Interviewer: The target is a DUF2283 domain-containing protein from Halobacteroidaceae: MMEIEFKVKVTYDQEADLGYIYLAEICEGEVEYSIKVEDKVLDFDGEGRLLGIEFLDGKAGLPKSLISKLEGEK

The starting binder is an antibody Fv, numbered sequentially along each chain: VH: EVKLVESGGGLVQPGGSLRLACATSGFTFEDYVMSWVRQPPGKALEWLGFINSKANGETTEYSASVKGRFTISRDNSQSSLYLQMNTLRAEDSATYYCARYGPGPNSTILYWGQGTLVTVSA VL: DIVMTQSPSSLAVSAGEKVTMNCKSSQSLSNKGKSVNYLAWYQQKPGQSPKLLIYWADNRLSGVPDRFTGSGSGTDFALTISSVQAEDLAVYYCKQFRKGDTFGGGTKLEIK

Modelled complex:
């Protein structure tokens, strides 16, 4: 079993309750298409690789551990 | 609290130049796409262009109406956005708004400043 | 360039009435999966800056009253206010964000 850890950038706009998780560095124009699943928008490159996830209902949709860290970082 | 405050508006003669500034606070400025939008008195909103985040190379895009005459720039160390307007015309008279996009790479305008008035008149 | 056309240009209704305003794009605002639409709705009250109401065609932002509903897909979109309140007096703009950004011409809502 291979296990790795890496850091991801998470942004959260508290007033609008919108969040984004970058699973990679995303270059201009790299997002080729997106798929909305309920309150989340998944962004893909032209090869179908998942680049990041937008959270349209951040408090309800973001993992609880991330919400705690984002609110504590204020 | 996200704050966007425009300045630099005023009266200018046709053919003149003017530089608008937008001072920002309450967010990590370099991480966000920023934009200018104008609104002539009593008229519709018109998007002018954007400048990308630092991570995406601060690339710019402009509407056809201002391309070649207006330049959007940013100073991430001062958390400030700028609009350089050259070869101004009467039809450029408007309130100019500074705007910040939401999080993520394909977001849209989420926050707006109060606007600064530009009047181009002989 | 994507052209955005709003209709009607203005309308007046009584408080409590239902209002629907329309927004049409010259090109599809959906993508390959057709599950997203790059369309936003903004409200601009007299003397104020615009505010984002609806994101991704049908997602109300936090704090936007339930009476506002965005709908539609592809090239045809609508904003519906189920029971208009006096404070809804505003100009409403749609905006595409699929390729650059383009506002529609606006729909002015007046309350009789």
């Amino acid at each position: 079993m291979m296990e790795i850890e890496f850091k991801v950038k998470v942004t959260y706009d508290q007033e609008a309750d919108l969040g984004y998780i970058y699973l990679a560095e995303i270059c201009e124009g790299e997002v080729e298409y997106s798929i909305k699943v309920e309150d989340k928008v998944l962004d893909f490159d032209g090869e179908g690789r998942l680049l990041g996830i937008e959270f349209l209902d951040g408090k309800a949709g973001l993992p609880k551990s991330l919400i705690s860290k984002l609110e504590g970082e204020k | 609290e996200v704050k966007l405050v425009e300045s630099g508006g005023g009266l200018v003669q046709p053919g003149g130049s003017l530089r608008l500034a937008c001072a920002t606070s309450g967010f990590t400025f370099e991480d966000y796409v920023m934009s200018w939008v104008r609104q002539p008195p009593g008229k519709a909103l018109e998007w002018l262009g954007f400048i990308n985040s630092k991570a995406n190379g601060e690339t710019t895009e402009y509407s056809a109406s201002v391309k070649g005459r207006f330049t959007i720039s940013r100073d991430n160390s001062q958390s400030s956005l700028y609009l350089q307007m050259n070869t101004l015309r009467a039809e450029d008279s408007a309130t100019y708004y500074c705007a910040r996009y939401g999080p993520g790479p394909n977001s849209t305008i989420l926050y707006w400043g109060q606007g600064t008035l530009v009047t181009v008149s002989a | 360039d994507i052209v955005m056309t709003q209709s009607p240009s203005s309308l007046a209704v009584s408080a409590g009435e239902k209002v629907t305003m329309n927004c049409k794009s010259s090109q599809s605002l959906s993508n390959k999966g057709k599950s997203v639409n790059y369309l936003a709705w903004y409200q601009q009250k007299p003397g104020q800056s615009p505010k984002l109401l609806i994101y991704w065609a049908d997602n109300r932002l936090s704090g936007v009253p339930d009476r506002f509903t965005g709908s539609g897909s592809g090239t045809d979109f609508a904003l519906t206010i189920s029971s208009v309140q006096a404070e809804d007096l505003a100009v409403y703009y749609c905006k595409q964000f699929r390729k650059g950004d383009t506002f529609g011409g606006g729909t002015k809502l007046e309350i009789k």

Where do they meet?

Designer: Along the target's strands and neighboring loops. Heavy CDR-H3 covers target L18, Y20, I26 and V31 and pairs with D13. The light chain lies along target Y33 to K36 and reaches E54 and L56. The structures are modeled, so every binding effect is a prediction rather than a measurement.

Interviewer: Briefly, heavy P105H and binding?

Designer: Impairs it, in the prediction. Histidine keeps proline's contacts with target Y20, I26 and V31 and adds Y22 and L51. However, heavy P103 shifts from target L18 to Y20, and heavy T59 loses its hydrogen bond to target E28. Proline's rigidity may help position the loop.

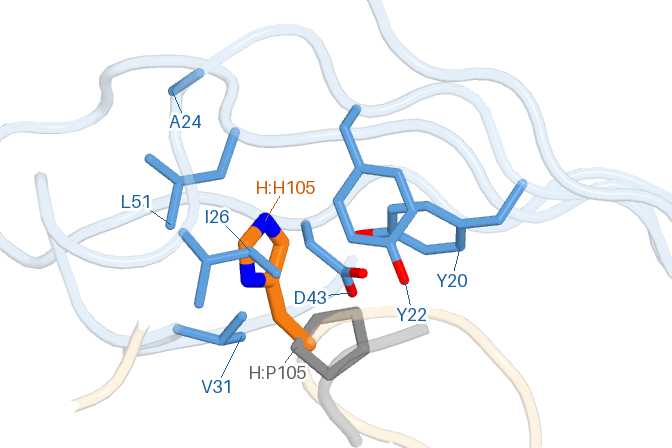
Heavy P105H, with the old side chain gray, the new one orange, and target residues including Y20, I26 and V31 blue. Each close-up shows one of several predicted models, with close polar atoms joined by dashes; the text goes by what most predictions agree on, which may be fewer bonds.

Interviewer: True or false: light Y55M makes a weaker binder.

Designer: False; predicted binding barely shifts. This framework tyrosine rests against target L18, E54 and L56 and hydrogen-bonds to E54. Methionine only grazes E54, so those contacts seem dispensable.

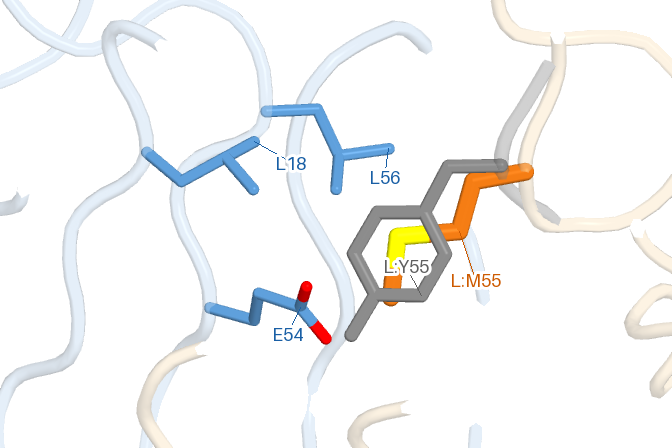
Light Y55M beside target L18, E54 and L56.

Interviewer: Following light N31E, how does the binder compare with the parent sequence, our best so far?

Designer: It is predicted to bind comparably. Both side chains lean on target Y33 from CDR-L1, and the added charge finds no partner.

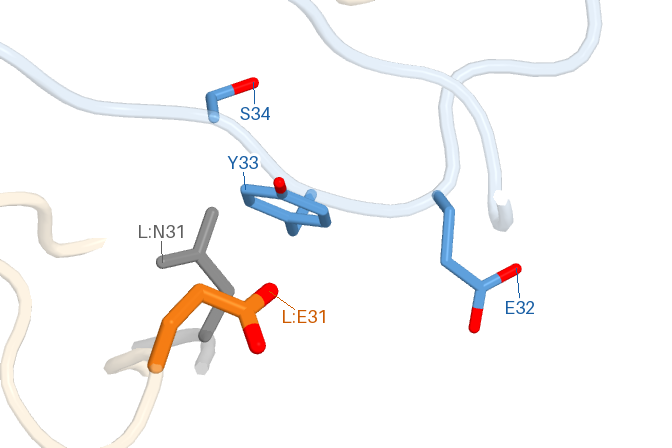
Light N31E near target E32, Y33 and S34.

Interviewer: What's heavy N56H likely to do to binding?

Designer: Likely nothing. In CDR-H2, histidine turns a glancing contact with target I26 into packing. Meanwhile heavy P105 loses that same partner, and hydrogen bonds to target E28 and E54 disappear, perhaps canceling the gain.

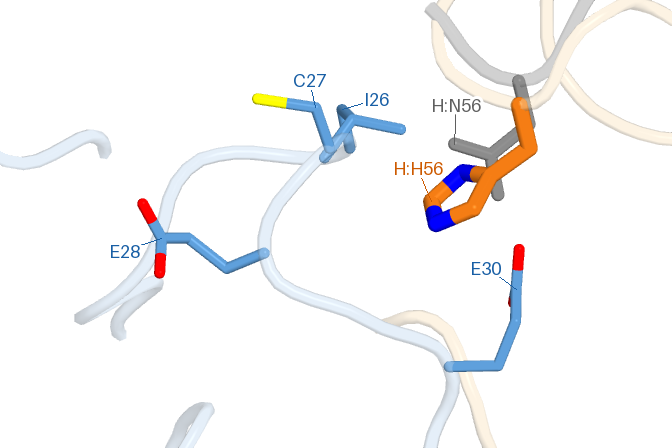
Heavy N56H with target I26, C27 and E28.

Interviewer: Does the variant with heavy Y32D and L110V still hold on as well?

Designer: Yes, just as well in the model. In CDR-H1, aspartate gives up tyrosine's faint contact with target T11. In CDR-H3, the shorter valine scarcely reaches target A16 and L18, where leucine packs. A salt bridge to target K9 also goes, while contacts with E15 and the A16 backbone appear.

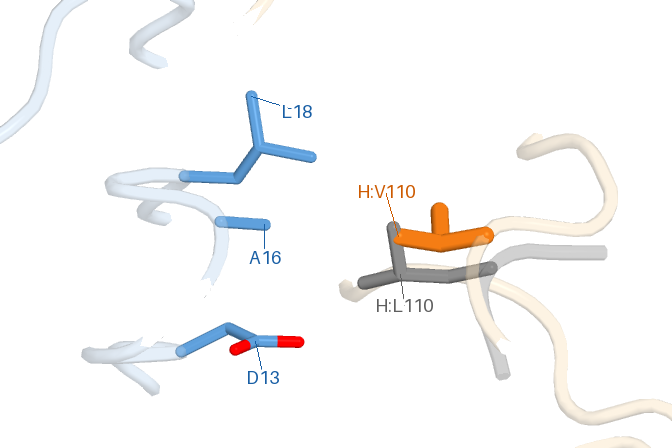
Heavy L110V beside target D13, A16 and L18.

Interviewer: Does light S35G weaken binding?

Designer: No, predicted binding looks unaffected. Glycine removes this CDR-L1 serine's hydrogen bond to the target K36 backbone, which apparently contributes little here.

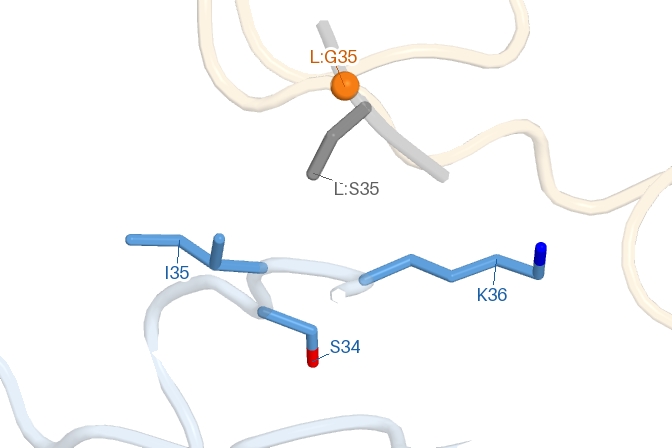
Light S35G near target S34, I35 and K36.

Interviewer: Briefly, light N31Q and binding?

Designer: No appreciable effect is predicted. The longer amide stays against target Y33 and adds hydrogen bonds to the backbone of E32 and S34. Those may simply replace bonds to water.

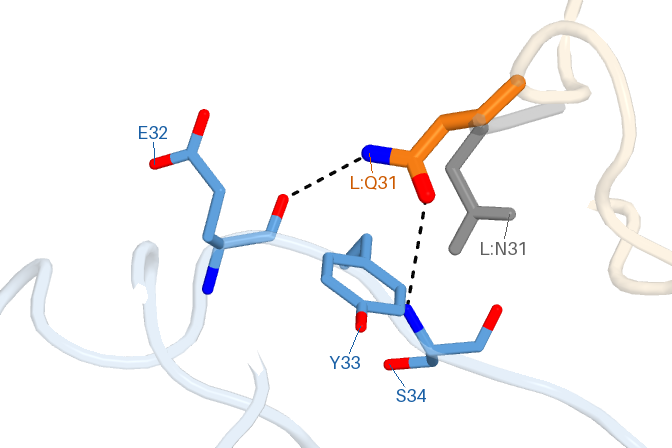
Light N31Q with target E32, Y33 and S34.

Interviewer: True or false: heavy D31E with P105R weakens the binder.

Designer: False; computed binding hardly moves. Glutamate preserves the CDR-H1 salt bridge to target K9. Arginine reaches the same residues as the earlier histidine, but also hydrogen-bonds to the backbone of target A24 and L51. That might offset losing proline, though this step doesn't separate the replacements.

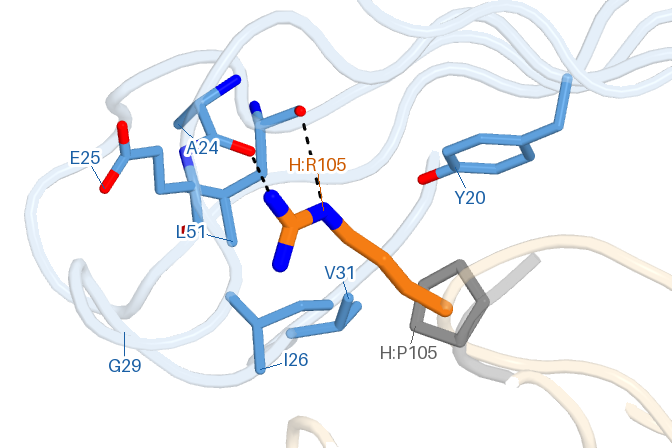
Heavy P105R among target Y20, A24, I26, V31 and L51.

Interviewer: After heavy P103I, how does binding compare with the parent sequence?

Designer: It is predicted to be better, and the replacement carries forward. Proline contacts only target L18, whereas isoleucine extends from CDR-H3 across L18, G19 and Y20. Broader nonpolar coverage of that strand plausibly helps. Heavy N52 also gains a hydrogen bond to target E28, although the K9 salt bridge and a hydrogen bond to target Y22 are lost.

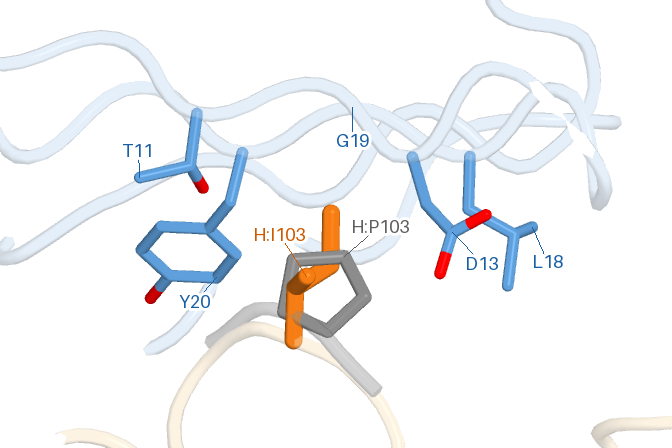
Heavy P103I beside target L18, G19 and Y20.

Interviewer: What's light N59Y likely to do?

Designer: Likely nothing to binding. This CDR-L2 asparagine contacts target L56, and tyrosine adds K36 and D39. The contacts don't explain why that wider reach brings no benefit.

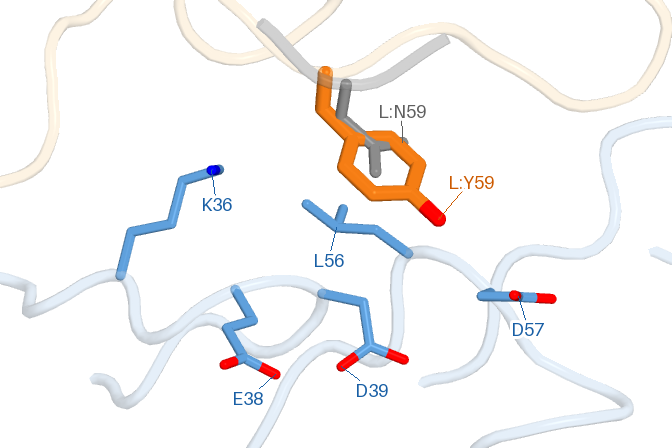
Light N59Y near target K36, D39 and L56.

Interviewer: Does the heavy Y111F variant hold on as well as before?

Designer: No, it is expected to hold on less well. The CDR-H3 ring still lies against target D13 and E15, but without its hydroxyl it cannot hydrogen-bond to D13. Covering a carboxylate while removing its partner is probably costly. Some packing against target E28 and L18 changes too.

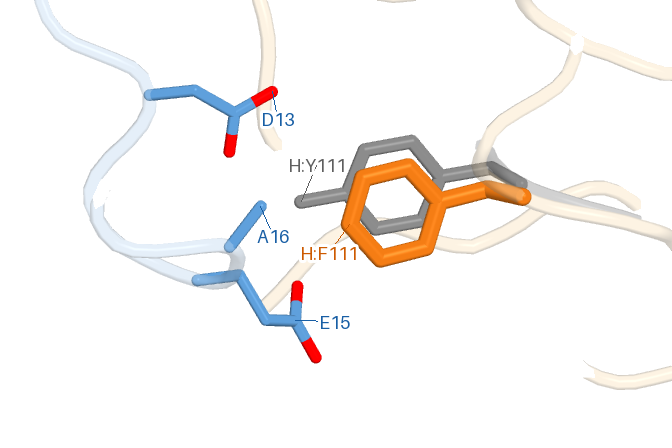
Heavy Y111F with target D13, E15 and A16.

Interviewer: Do heavy I103T and light L61M together weaken binding?

Designer: No, modeled binding looks unaffected. Threonine trades isoleucine's contacts for packing and a hydrogen bond with target T11. In CDR-L2, methionine keeps target L18 and adds A16, and the hydrogen bond to target Y22 returns. These gains may compensate, but neither replacement appears alone. The parent sequence keeps isoleucine and leucine.

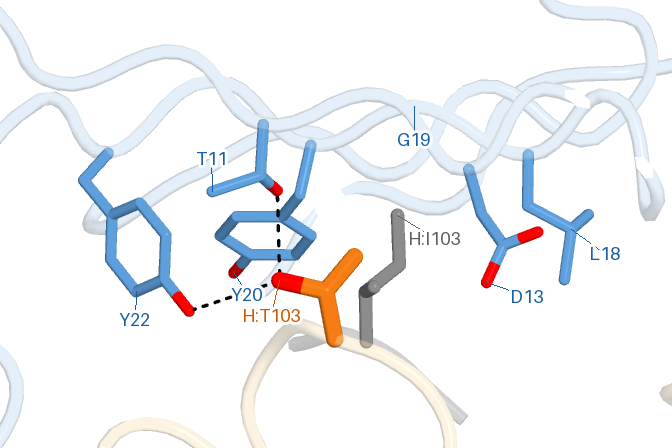
Heavy I103T beside target T11, L18 and Y20.

Interviewer: Briefly, light N31K and binding?

Designer: No real change is predicted. Unlike asparagine, lysine merely brushes target Y33, and it forms no salt bridge with target E32. Neighboring light K32 settles against both.

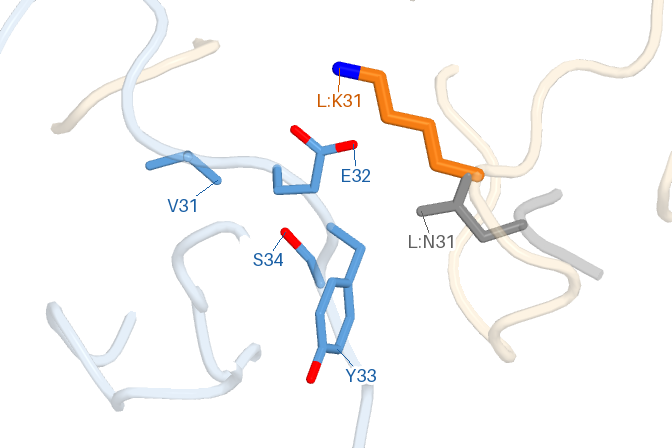
Light N31K near target E32 and Y33.

Interviewer: True or false: heavy N106F makes a weaker binder.

Designer: True, it is predicted to weaken. Both residues contact target V31, so the ring finds no new partner. Heavy P105 leaves target I26 for Y22, and hydrogen bonds to target E15 and E28 vanish, although one to Y22 forms. The bulk may displace CDR-H3.

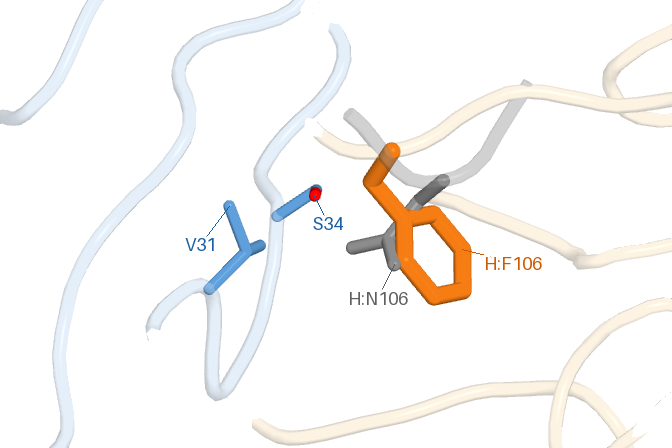
Heavy N106F with target V31 and S34.

Interviewer: Following light K34D, how does the binder compare with the parent sequence?

Designer: It binds better in the model and becomes the new parent sequence. Aspartate retains lysine's contact with target Y33 and adds a hydrogen bond to the target S34 backbone. Light S35 now pairs backbone to backbone with target S34 and rests against I35, while light W56 loses contact with target K36. I infer that CDR-L1 fits more closely along the strand.

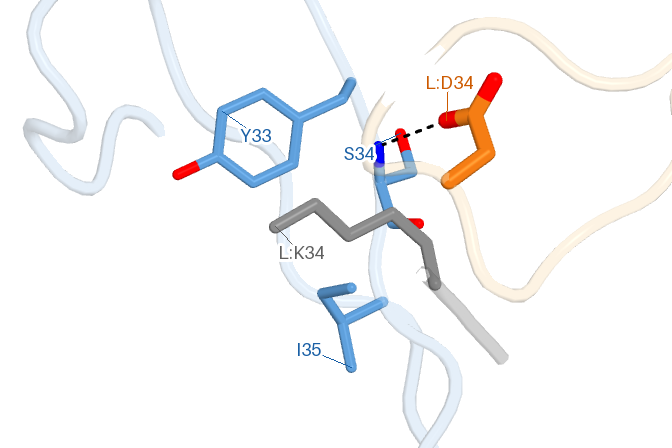
Light K34D beside target Y33, S34 and I35.

Interviewer: What are light Y55K and N59W likely to do together?

Designer: Likely enhance binding, and both carry forward. In this parent sequence, light Y55 only skims target L18, E54 and L56; lysine makes a salt bridge with E54. Where asparagine meets just target L56, tryptophan spreads over K36, D39, L56 and D57 and hydrogen-bonds to the L56 backbone. Charge pairing and the broad indole could each help, but this step cannot apportion credit.

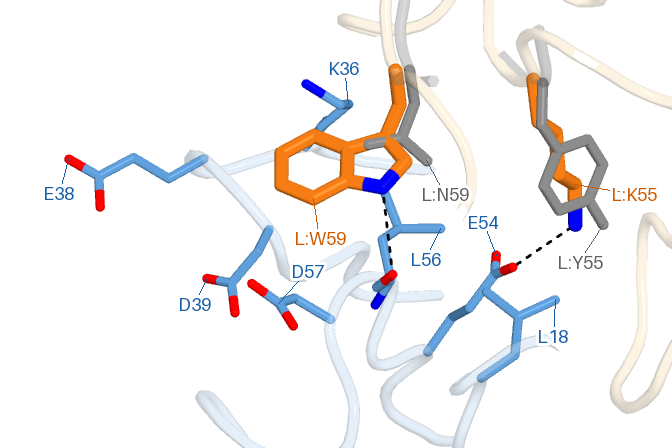
Light Y55K and N59W among target K36, D39, E54, L56 and D57.

Interviewer: Does the light G33Q variant still hold on as well?

Designer: Yes, just as well by prediction. Glutamine gives CDR-L1 a firmer contact with target Y33 than glycine does, and heavy N106 gains a hydrogen bond to target D43. The contacts don't reveal why nothing improves, and the parent sequence stays.

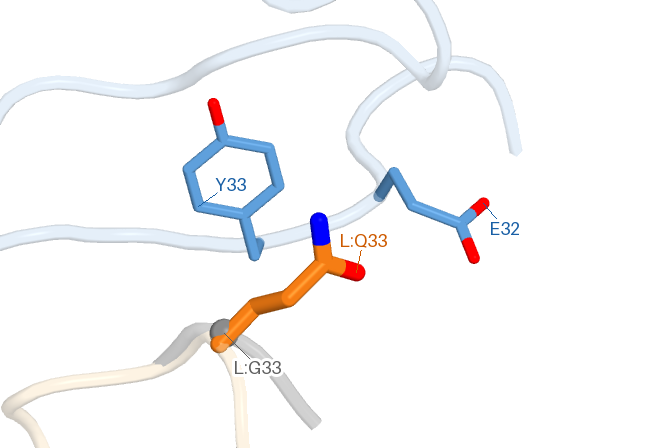
Light G33Q near target E32 and Y33.

Interviewer: Which design is best overall?

Designer: The one carrying heavy P103I and light K34D, Y55K and N59W. Its predicted binding is far better than the starting design's, and its interface is modeled with confidence: VH: EVKLVESGGGLVQPGGSLRLACATSGFTFEDYVMSWVRQPPGKALEWLGFINSKANGETTEYSASVKGRFTISRDNSQSSLYLQMNTLRAEDSATYYCARYGIGPNSTILYWGQGTLVTVSA VL: DIVMTQSPSSLAVSAGEKVTMNCKSSQSLSNKGDSVNYLAWYQQKPGQSPKLLIKWADWRLSGVPDRFTGSGSGTDFALTISSVQAEDLAVYYCKQFRKGDTFGGGTKLEIK

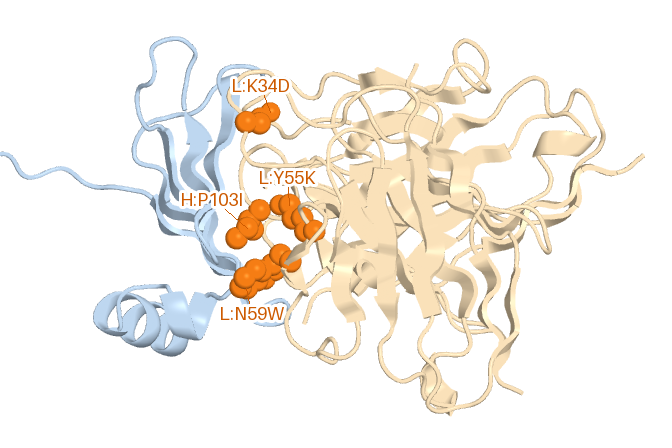
The final complex, with the target pale blue, the binder pale orange, and side chains that differ from the start as orange spheres.

Interviewer: What does this target want from a binder?

Designer: On the heavy chain, the predictions favor isoleucine at 103 across target L18 to Y20, proline at 105 against target Y20, I26 and V31, and polar partners for target D13, supplied by R100 and the Y111 hydroxyl. Threonine at heavy 103 and arginine at 105 are tolerated in their paired steps.

On the light chain, they favor aspartate at 34, with backbone pairing along the target strand, and the combination of a positive lysine at 55 facing target E54 with a broad tryptophan at 59 over K36 and L56. Light 31 accepts varied polar side chains without gain.

They argue against histidine at heavy 105, phenylalanine at heavy 106, and removing the heavy Y111 hydroxyl. Extra contacts alone don't ensure better predicted binding, especially when they displace existing ones.